The starting design was a nanobody modelled against a bacterial DUF4160 domain-containing protein.

Target: MPVLCRFYGIVIRMYFQQAEHNPSHIHALYDEEMAAINIRTGEIIEGHLPPKALAMVREWIGIHRNDLLNIWKTQEFRALSPLE

Starting nanobody: EVQLVESGGGLVQPGGSLRLSCAASGFTISTHLMSWVRQAPGKGLEWVSYIVGSNGETNYADSVKGRFTISRDNSKNTLYLQMNSLRAEDTASYYCARYSLLQNRYTVWGQGTLVTVSS

Predicted starting complex, target first:
């Protein structure tokens, strides 16, 4: 499972070989908590993150949304820049 | 105990309609990704539709777009599939299922309800 980015103790991952029909999402891991977060909307689909971590992940998704959607579509994984 | 129980299947003529229901117990559907999956006789499983619990986002297989509508009633903890303009190729056992994106698998299955579309 590729790691796309790490910042502020948050690890962002994306599973390859996801069923194409699944909602496009990333996994965010912070302090033993994990959430599947919709790339298009930034909303949690499953799981939980503390509010500050979720806000940072949502900001990061907003910066990288088009790249994340392209990685989701092509399954050509590459690291993306961290949140400043 | 976590359970999904489907109902509403039956025999229907081509062009007809049916509404399937799926009653969930032991968990709240509004916090999960819920799906309909079907299996035609002698075939593999085919994903039909999903609804995202948190925001109501839906998606459909191309084979059913415009004819089927997934919905839910959170107060009844029940998932629905409205099936219109039914065709012979829609004949299948229809399963309600809970999908986990974190585990990348279906975690709960119903028993299925049979839909037969025949003249």
């Amino acid at each position: 499972m590729p790691v796309l980015c790490r910042f502020y103790g948050i690890v962002i991952r994306m599973y390859f070989q996801q069923a194409e029909h699944n909602p496009s999402h990333i996994h965010a891991l912070y302090d033993e908590e994990m959430a599947a977060i919709n790339i298009r909307t930034g909303e949690i689909i499953e799981g939980h993150l503390p509010p500050k971590a979720l806000a940072m992940v949502r900001e990061w998704i907003g910066i990288h949304r088009n790249d994340l959607l392209n990685i989701w579509k092509t399954q050509e994984f590459r690291a993306l820049s961290p949140l400043e | 105990e976590v359970q999904l129980v489907e109902s509403g299947g039956g025999l229907v003529q081509p062009g007809g309609s049916l509404r399937l229901s799926c009653a969930a117990s032991g968990f709240t559907i509004s916090t999960h990704l819920m799906s309909w999956v079907r299996q035609a006789p002698g075939k593999g499983l085919e994903w039909v539709s999903y609804i995202v619990g948190s925001n109501g986002e839906t998606n459909y297989a191309d084979s059913v777009k415009g004819r089927f509508t997934i919905s839910r009633d959170n107060s009844k903890n029940t998932l629905y599939l409205q099936m219109n303009s039914l065709r012979a190729e829609d004949t299948a056992s229809y399963y309600c299922a809970r999908y986990s994106l974190l585990q990348n698998r279906y975690t709960v299955w119903g028993q299925g309800t049979l839909v037969t579309v025949s003249s």

Residues are numbered sequentially along each chain, without antibody numbering. The nanobody's CDR3 laid L101 and L102 against target strand residues including H25, H27, M34 and A36, while its S100 hydrogen-bonded to target E46. Binder L33, Y50 and V52 gathered around P23 in a target loop. All structures were computed, and every effect on binding reflects a prediction model's assessment of the interface rather than a measurement.

## Variant 1

S54->G in CDR2, with Y99->R and L102->G in CDR3, came out far behind in the prediction. R99 hydrogen-bonded to target N22, but G102 lost leucine's packing on target H27, M34, A35 and A36. Stripping that nonpolar cover was a plausible cost.

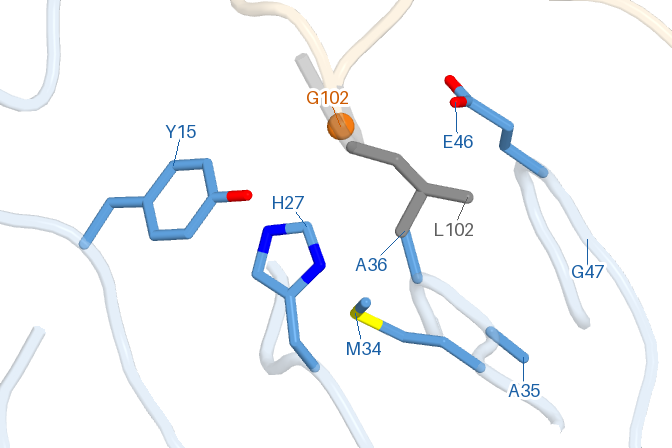
L102->G near target H27, M34 and A36, with the old side chain gray, the new residue orange and the target blue. The close-ups each come from a single predicted structure, whose polar contacts are dashed; only those that persist from model to model count as bonds in the text.

## Variant 2

V52->P alone, in CDR2, gave a large predicted loss. Valine had rested against target P23; proline made no lasting contact, and binder E57 lost its hydrogen bond to target N38. Proline's constrained backbone may have distorted the loop.

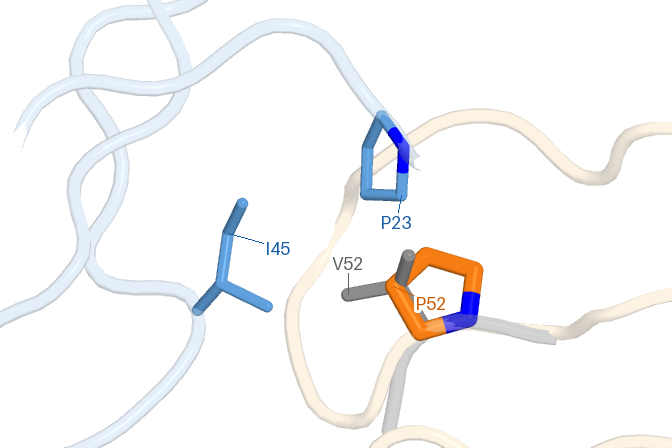
V52->P beside target P23 and I45.

## Variant 3

The CDR2 mutations Y50->E, S54->T and E57->N were strongly disfavored by the calculation, which could not place the nanobody reliably. Y50 had covered target N22 and P23, and E57 had bonded to target N38. Replacing an aromatic face with a charge probably suited the proline poorly.

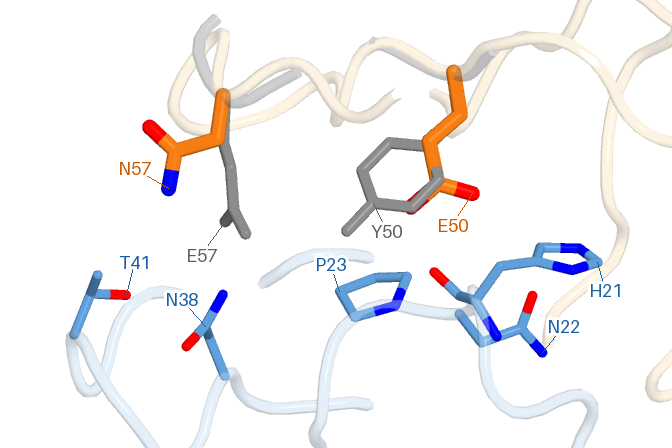
Y50->E and E57->N, overlaid on the parent's pose, near target N22, P23 and N38.

## Variant 4

Combining L33->K in CDR1 with V52->P and L102->A brought a large predicted loss and no dependable pose. All three original side chains had supplied nonpolar packing, on target P23 or the strands, and V52->P had already been costly alone.

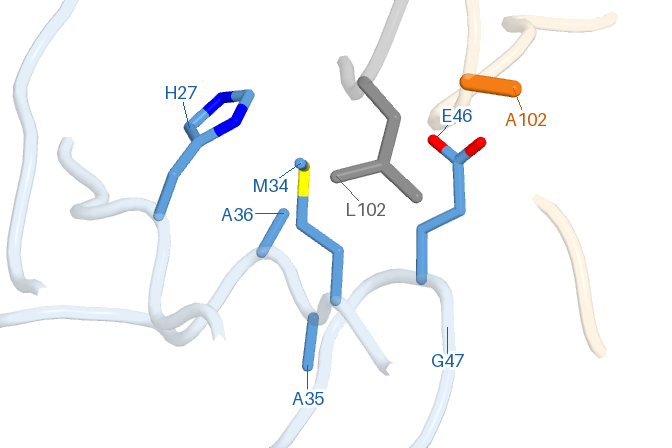
L102->A, overlaid on the parent's pose, near target H27, M34 and A36.

## Variant 5

S100->T and L101->F in CDR3 fell far behind in the prediction. Threonine lost serine's hydrogen bond to target E46. Phenylalanine still packed on target H25, A36 and I45, but neighboring binder L102 lost contact with target H27 and A36, suggesting that extra bulk displaced the loop.

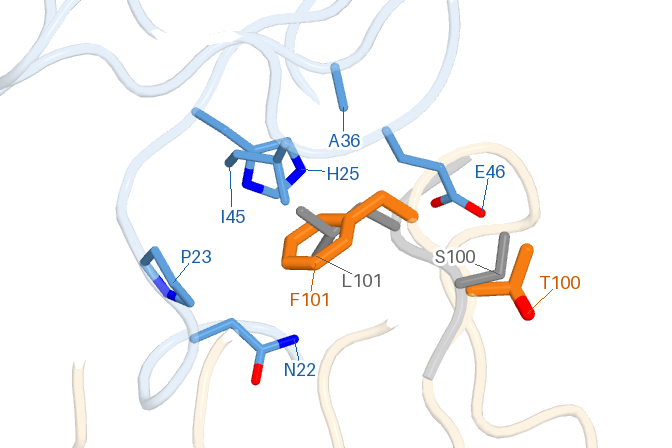
L101->F and S100->T near target H25, A36, I45 and E46.

## Variant 6

The calculation heavily disfavored S54->L, L102->S and Y106->L, leaving the pose uncertain. Binder S54 and Y106 had only grazed the target, so exchanging the well-packed L102 for a small polar residue was the likeliest cause.

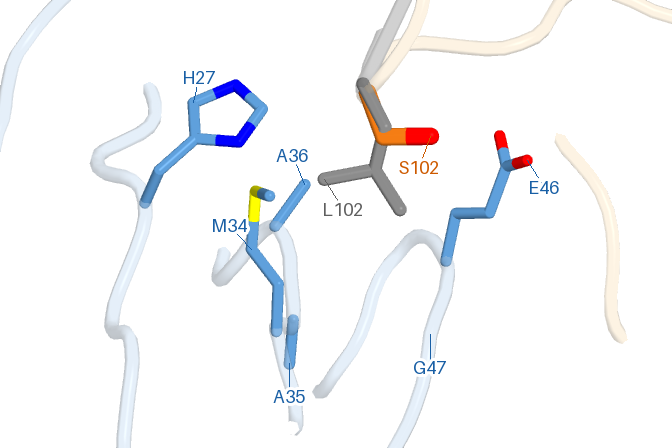
L102->S near target H27, M34 and A36.

## Variant 7

T31->W, N59->Y and L101->N, one in each CDR, produced a large predicted loss without a trustworthy pose. N59 had hydrogen-bonded to the backbone of target H21. Polar asparagine was presumably a poor substitute for L101 against target A36 and I45.

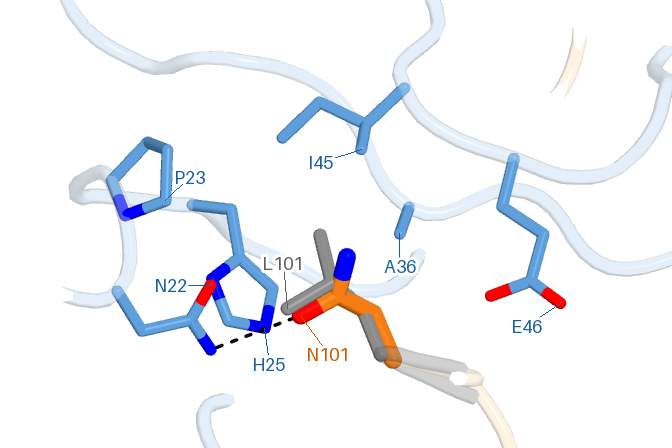
L101->N near target H25, A36 and I45.

## Variant 8

Y99->H and T107->V in CDR3 came out ahead in the prediction and were carried into the parent sequence. Where tyrosine had brushed target N22, histidine formed a hydrogen bond, and framework W47 gained packing on target E20. Position 107 stayed out of contact, though its contribution could not be separated.

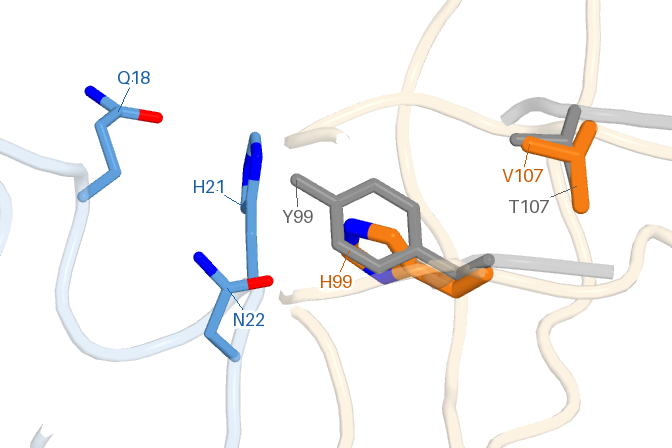
Y99->H and T107->V, shown with target Q18, H21 and N22.

## Variant 9

N55->E, H99->Y and N104->G left the prediction essentially unchanged, and the parent sequence was retained. Restoring tyrosine removed the bond to target N22, while binder S54 gained hydrogen bonds to target E43, perhaps compensating. Neither E55 nor G104 held a steady contact.

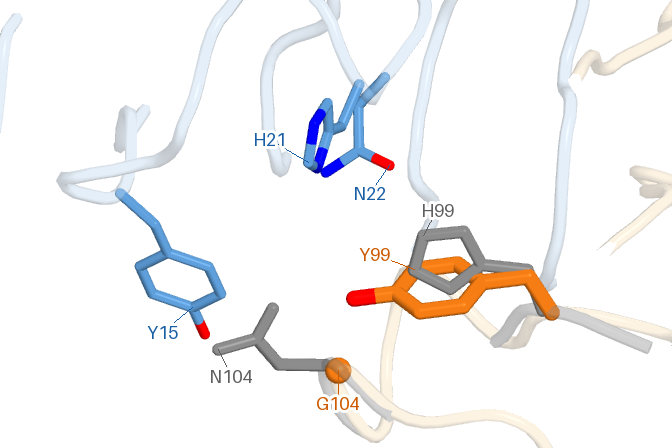
H99->Y and N104->G, shown with target Y15, H21 and N22.

## Variant 10

A large predicted loss followed N59->S and L102->H. Serine dropped asparagine's hydrogen bond to the backbone of target E20. Histidine kept the strand packing and added a bond to target H27, so the cost may have lain in placing a polar ring there, in shortening residue 59, or both.

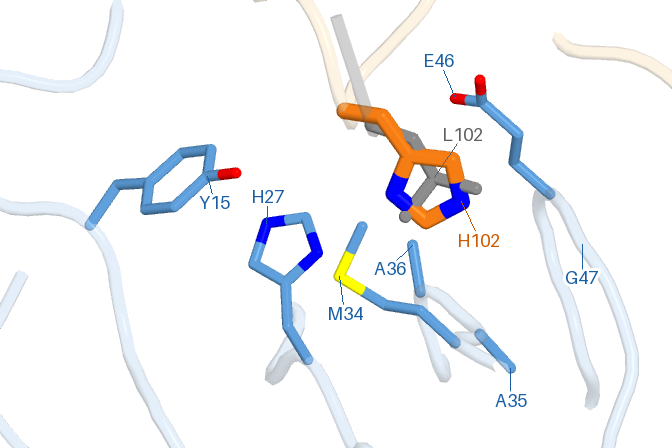
L102->H near target Y15, H27, M34 and E46.

## Variant 11

L102->F with N104->G was strongly disfavored by the calculation. Phenylalanine extended the packing to target H27 and G47, but binder H99 lost its bond to target N22. Since N104->G had been tolerated in variant 9, the ring was the likelier problem, although its contacts did not show why.

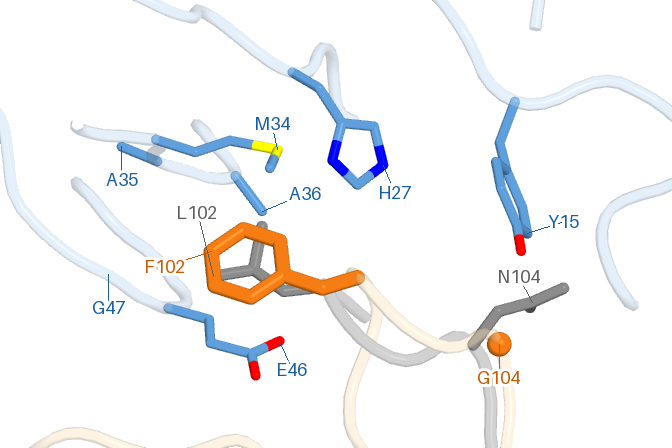
L102->F and N104->G, shown with target Y15, H27, M34 and G47.

## Variant 12

N55->D, H99->K and Q103->L yielded a predicted gain, and all entered the parent sequence. Aspartate turned a glancing CDR2 contact into a hydrogen bond with target N38 and packing on target T41. Lysine, also a donor, preserved the bond to target N22, while L103 made no stable contact. No single mutation could be credited.

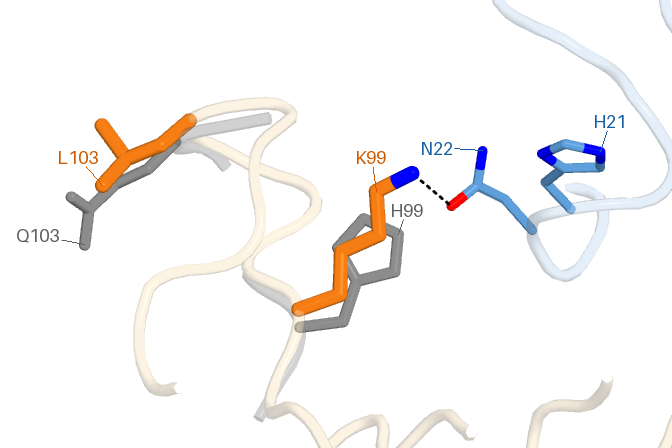
H99->K and Q103->L, shown with target H21 and N22.

## Variant 13

T31->H, L101->I and L102->Y came out behind in the prediction. Residue 31 still only skimmed target I45. Isoleucine lost leucine's packing on I45, and tyrosine lost that on target A36 despite new hydrogen bonds to the target backbone. Leucine's shape appeared to fit better.

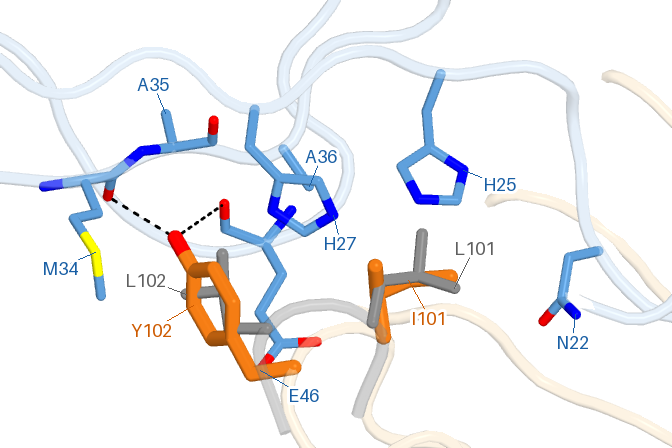
L101->I and L102->Y near target H25, H27, M34 and A36.

## Variant 14

With S54->H, S100->R and L101->R, the predicted loss was large and no reliable pose emerged. The serines had hydrogen-bonded to target E46 and the backbone of target I44. Arginine can pair with glutamate, but long charged side chains probably fitted badly where binder S100 and L101 had sat.

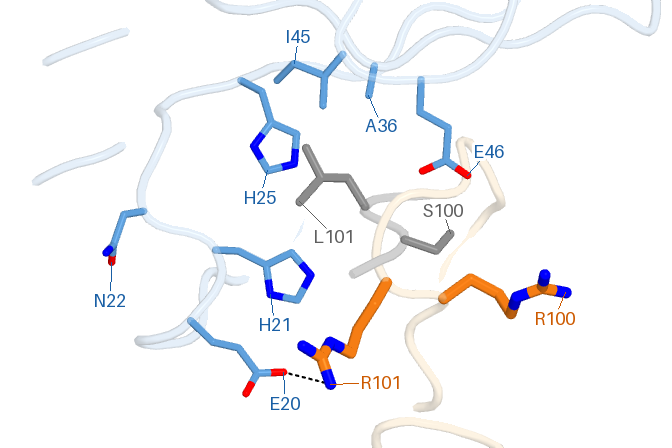
L101->R and S100->R near target H25, A36, I45 and E46.

## Variant 15

Y50->M, D55->N and S100->K finished far behind in the prediction. Methionine kept target P23 but lost tyrosine's packing on H21 and N22, and N55 lost the bond to target N38. Lysine formed a salt bridge with target E46, which did not rescue the combination.

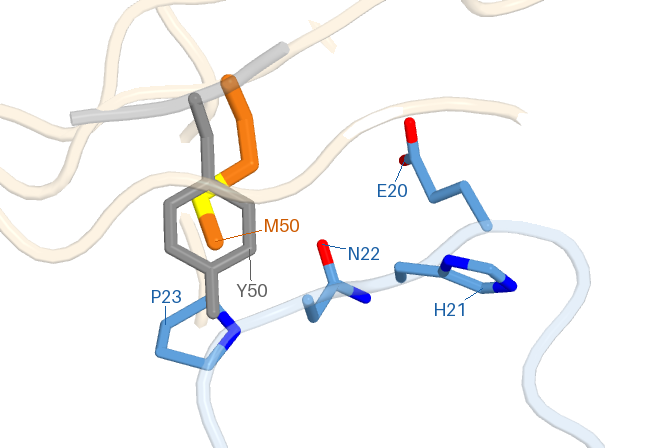
Y50->M near target H21, N22 and P23.

## Variant 16

The calculation strongly disfavored Y50->F, N59->R and L102->K. Phenylalanine preserved tyrosine's packing, pointing suspicion elsewhere. Arginine bonded to the target backbone but approached the like-charged target R40, while lysine kept packing only on target M34, giving up A35, A36 and E46.

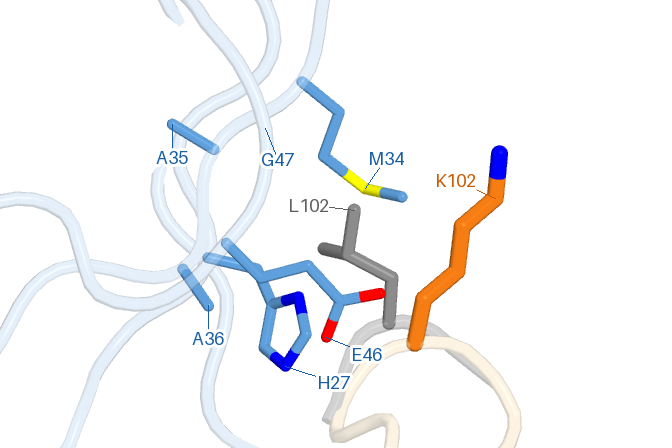
L102->K near target M34, A35, A36 and E46.

## Variant 17

G56->A alone, in CDR2, gave a predicted gain and was kept. Neither residue made steady contact with the target. Nearby, binder S54 gained hydrogen bonds to target E43, although binder D55 lost its bond to target N38 and approached the like-charged E43. Alanine may have acted indirectly by restricting the loop's backbone.

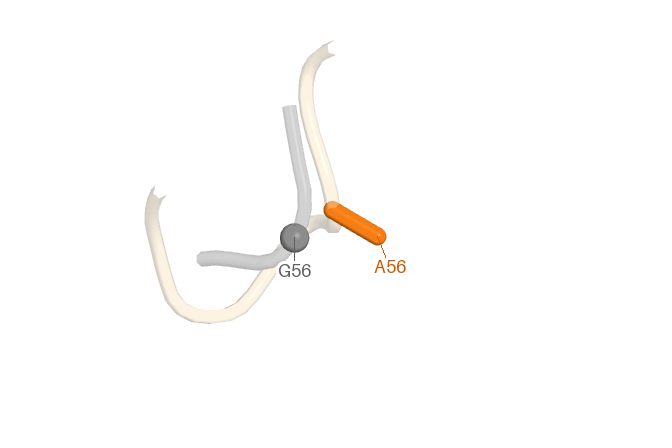
G56->A, with no target residue close enough to be drawn.

## The resulting design

Variant 17 was the best design overall, carrying N55->D, G56->A, Y99->K, Q103->L and T107->V. It came out far ahead of the start in the prediction, with a confidently modelled interface.

Final nanobody: EVQLVESGGGLVQPGGSLRLSCAASGFTISTHLMSWVRQAPGKGLEWVSYIVGSDAETNYADSVKGRFTISRDNSKNTLYLQMNSLRAEDTASYYCARKSLLLNRYVVWGQGTLVTVSS

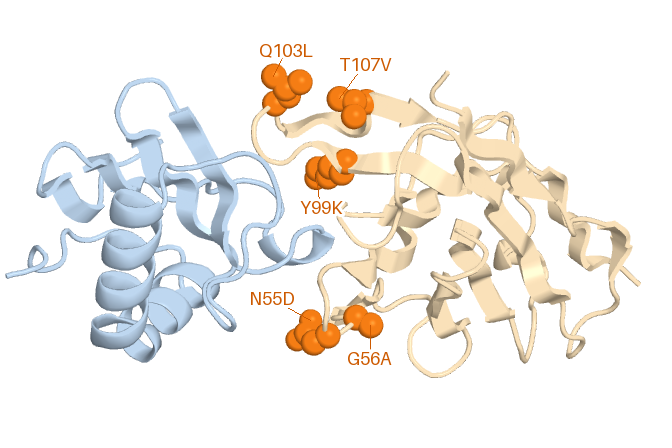
The final complex, with the target pale blue, the nanobody pale orange and the side chains changed from the start as orange spheres.

## What the target wants

The predictions favored leucines at binder positions 101 and 102, covering the target's strands around H25, M34 and A36, with their backbone bonded to target E46. Every variant replacing either fell behind, whether the substitute was smaller, polar, charged, aromatic or isomeric, though always alongside other mutations. A small hydrogen-bonding serine at binder 100 appeared to suit the same glutamate.

Around target E20 to P23, the favored design kept nonpolar and aromatic packing from binder L33, W47, Y50 and V52, with N59 bonding to the target backbone. A donor at binder 99 reached target N22 but did not appear essential. In CDR2, the final model paired acidic D55 and E57 with target R40, and S54 with target E43, while alanine was favored over glycine at 56.

The calculations argued against proline at binder 52 and, less directly, against extra bulk or charge at 100 to 102, even where a substitute offered a new hydrogen bond or salt bridge.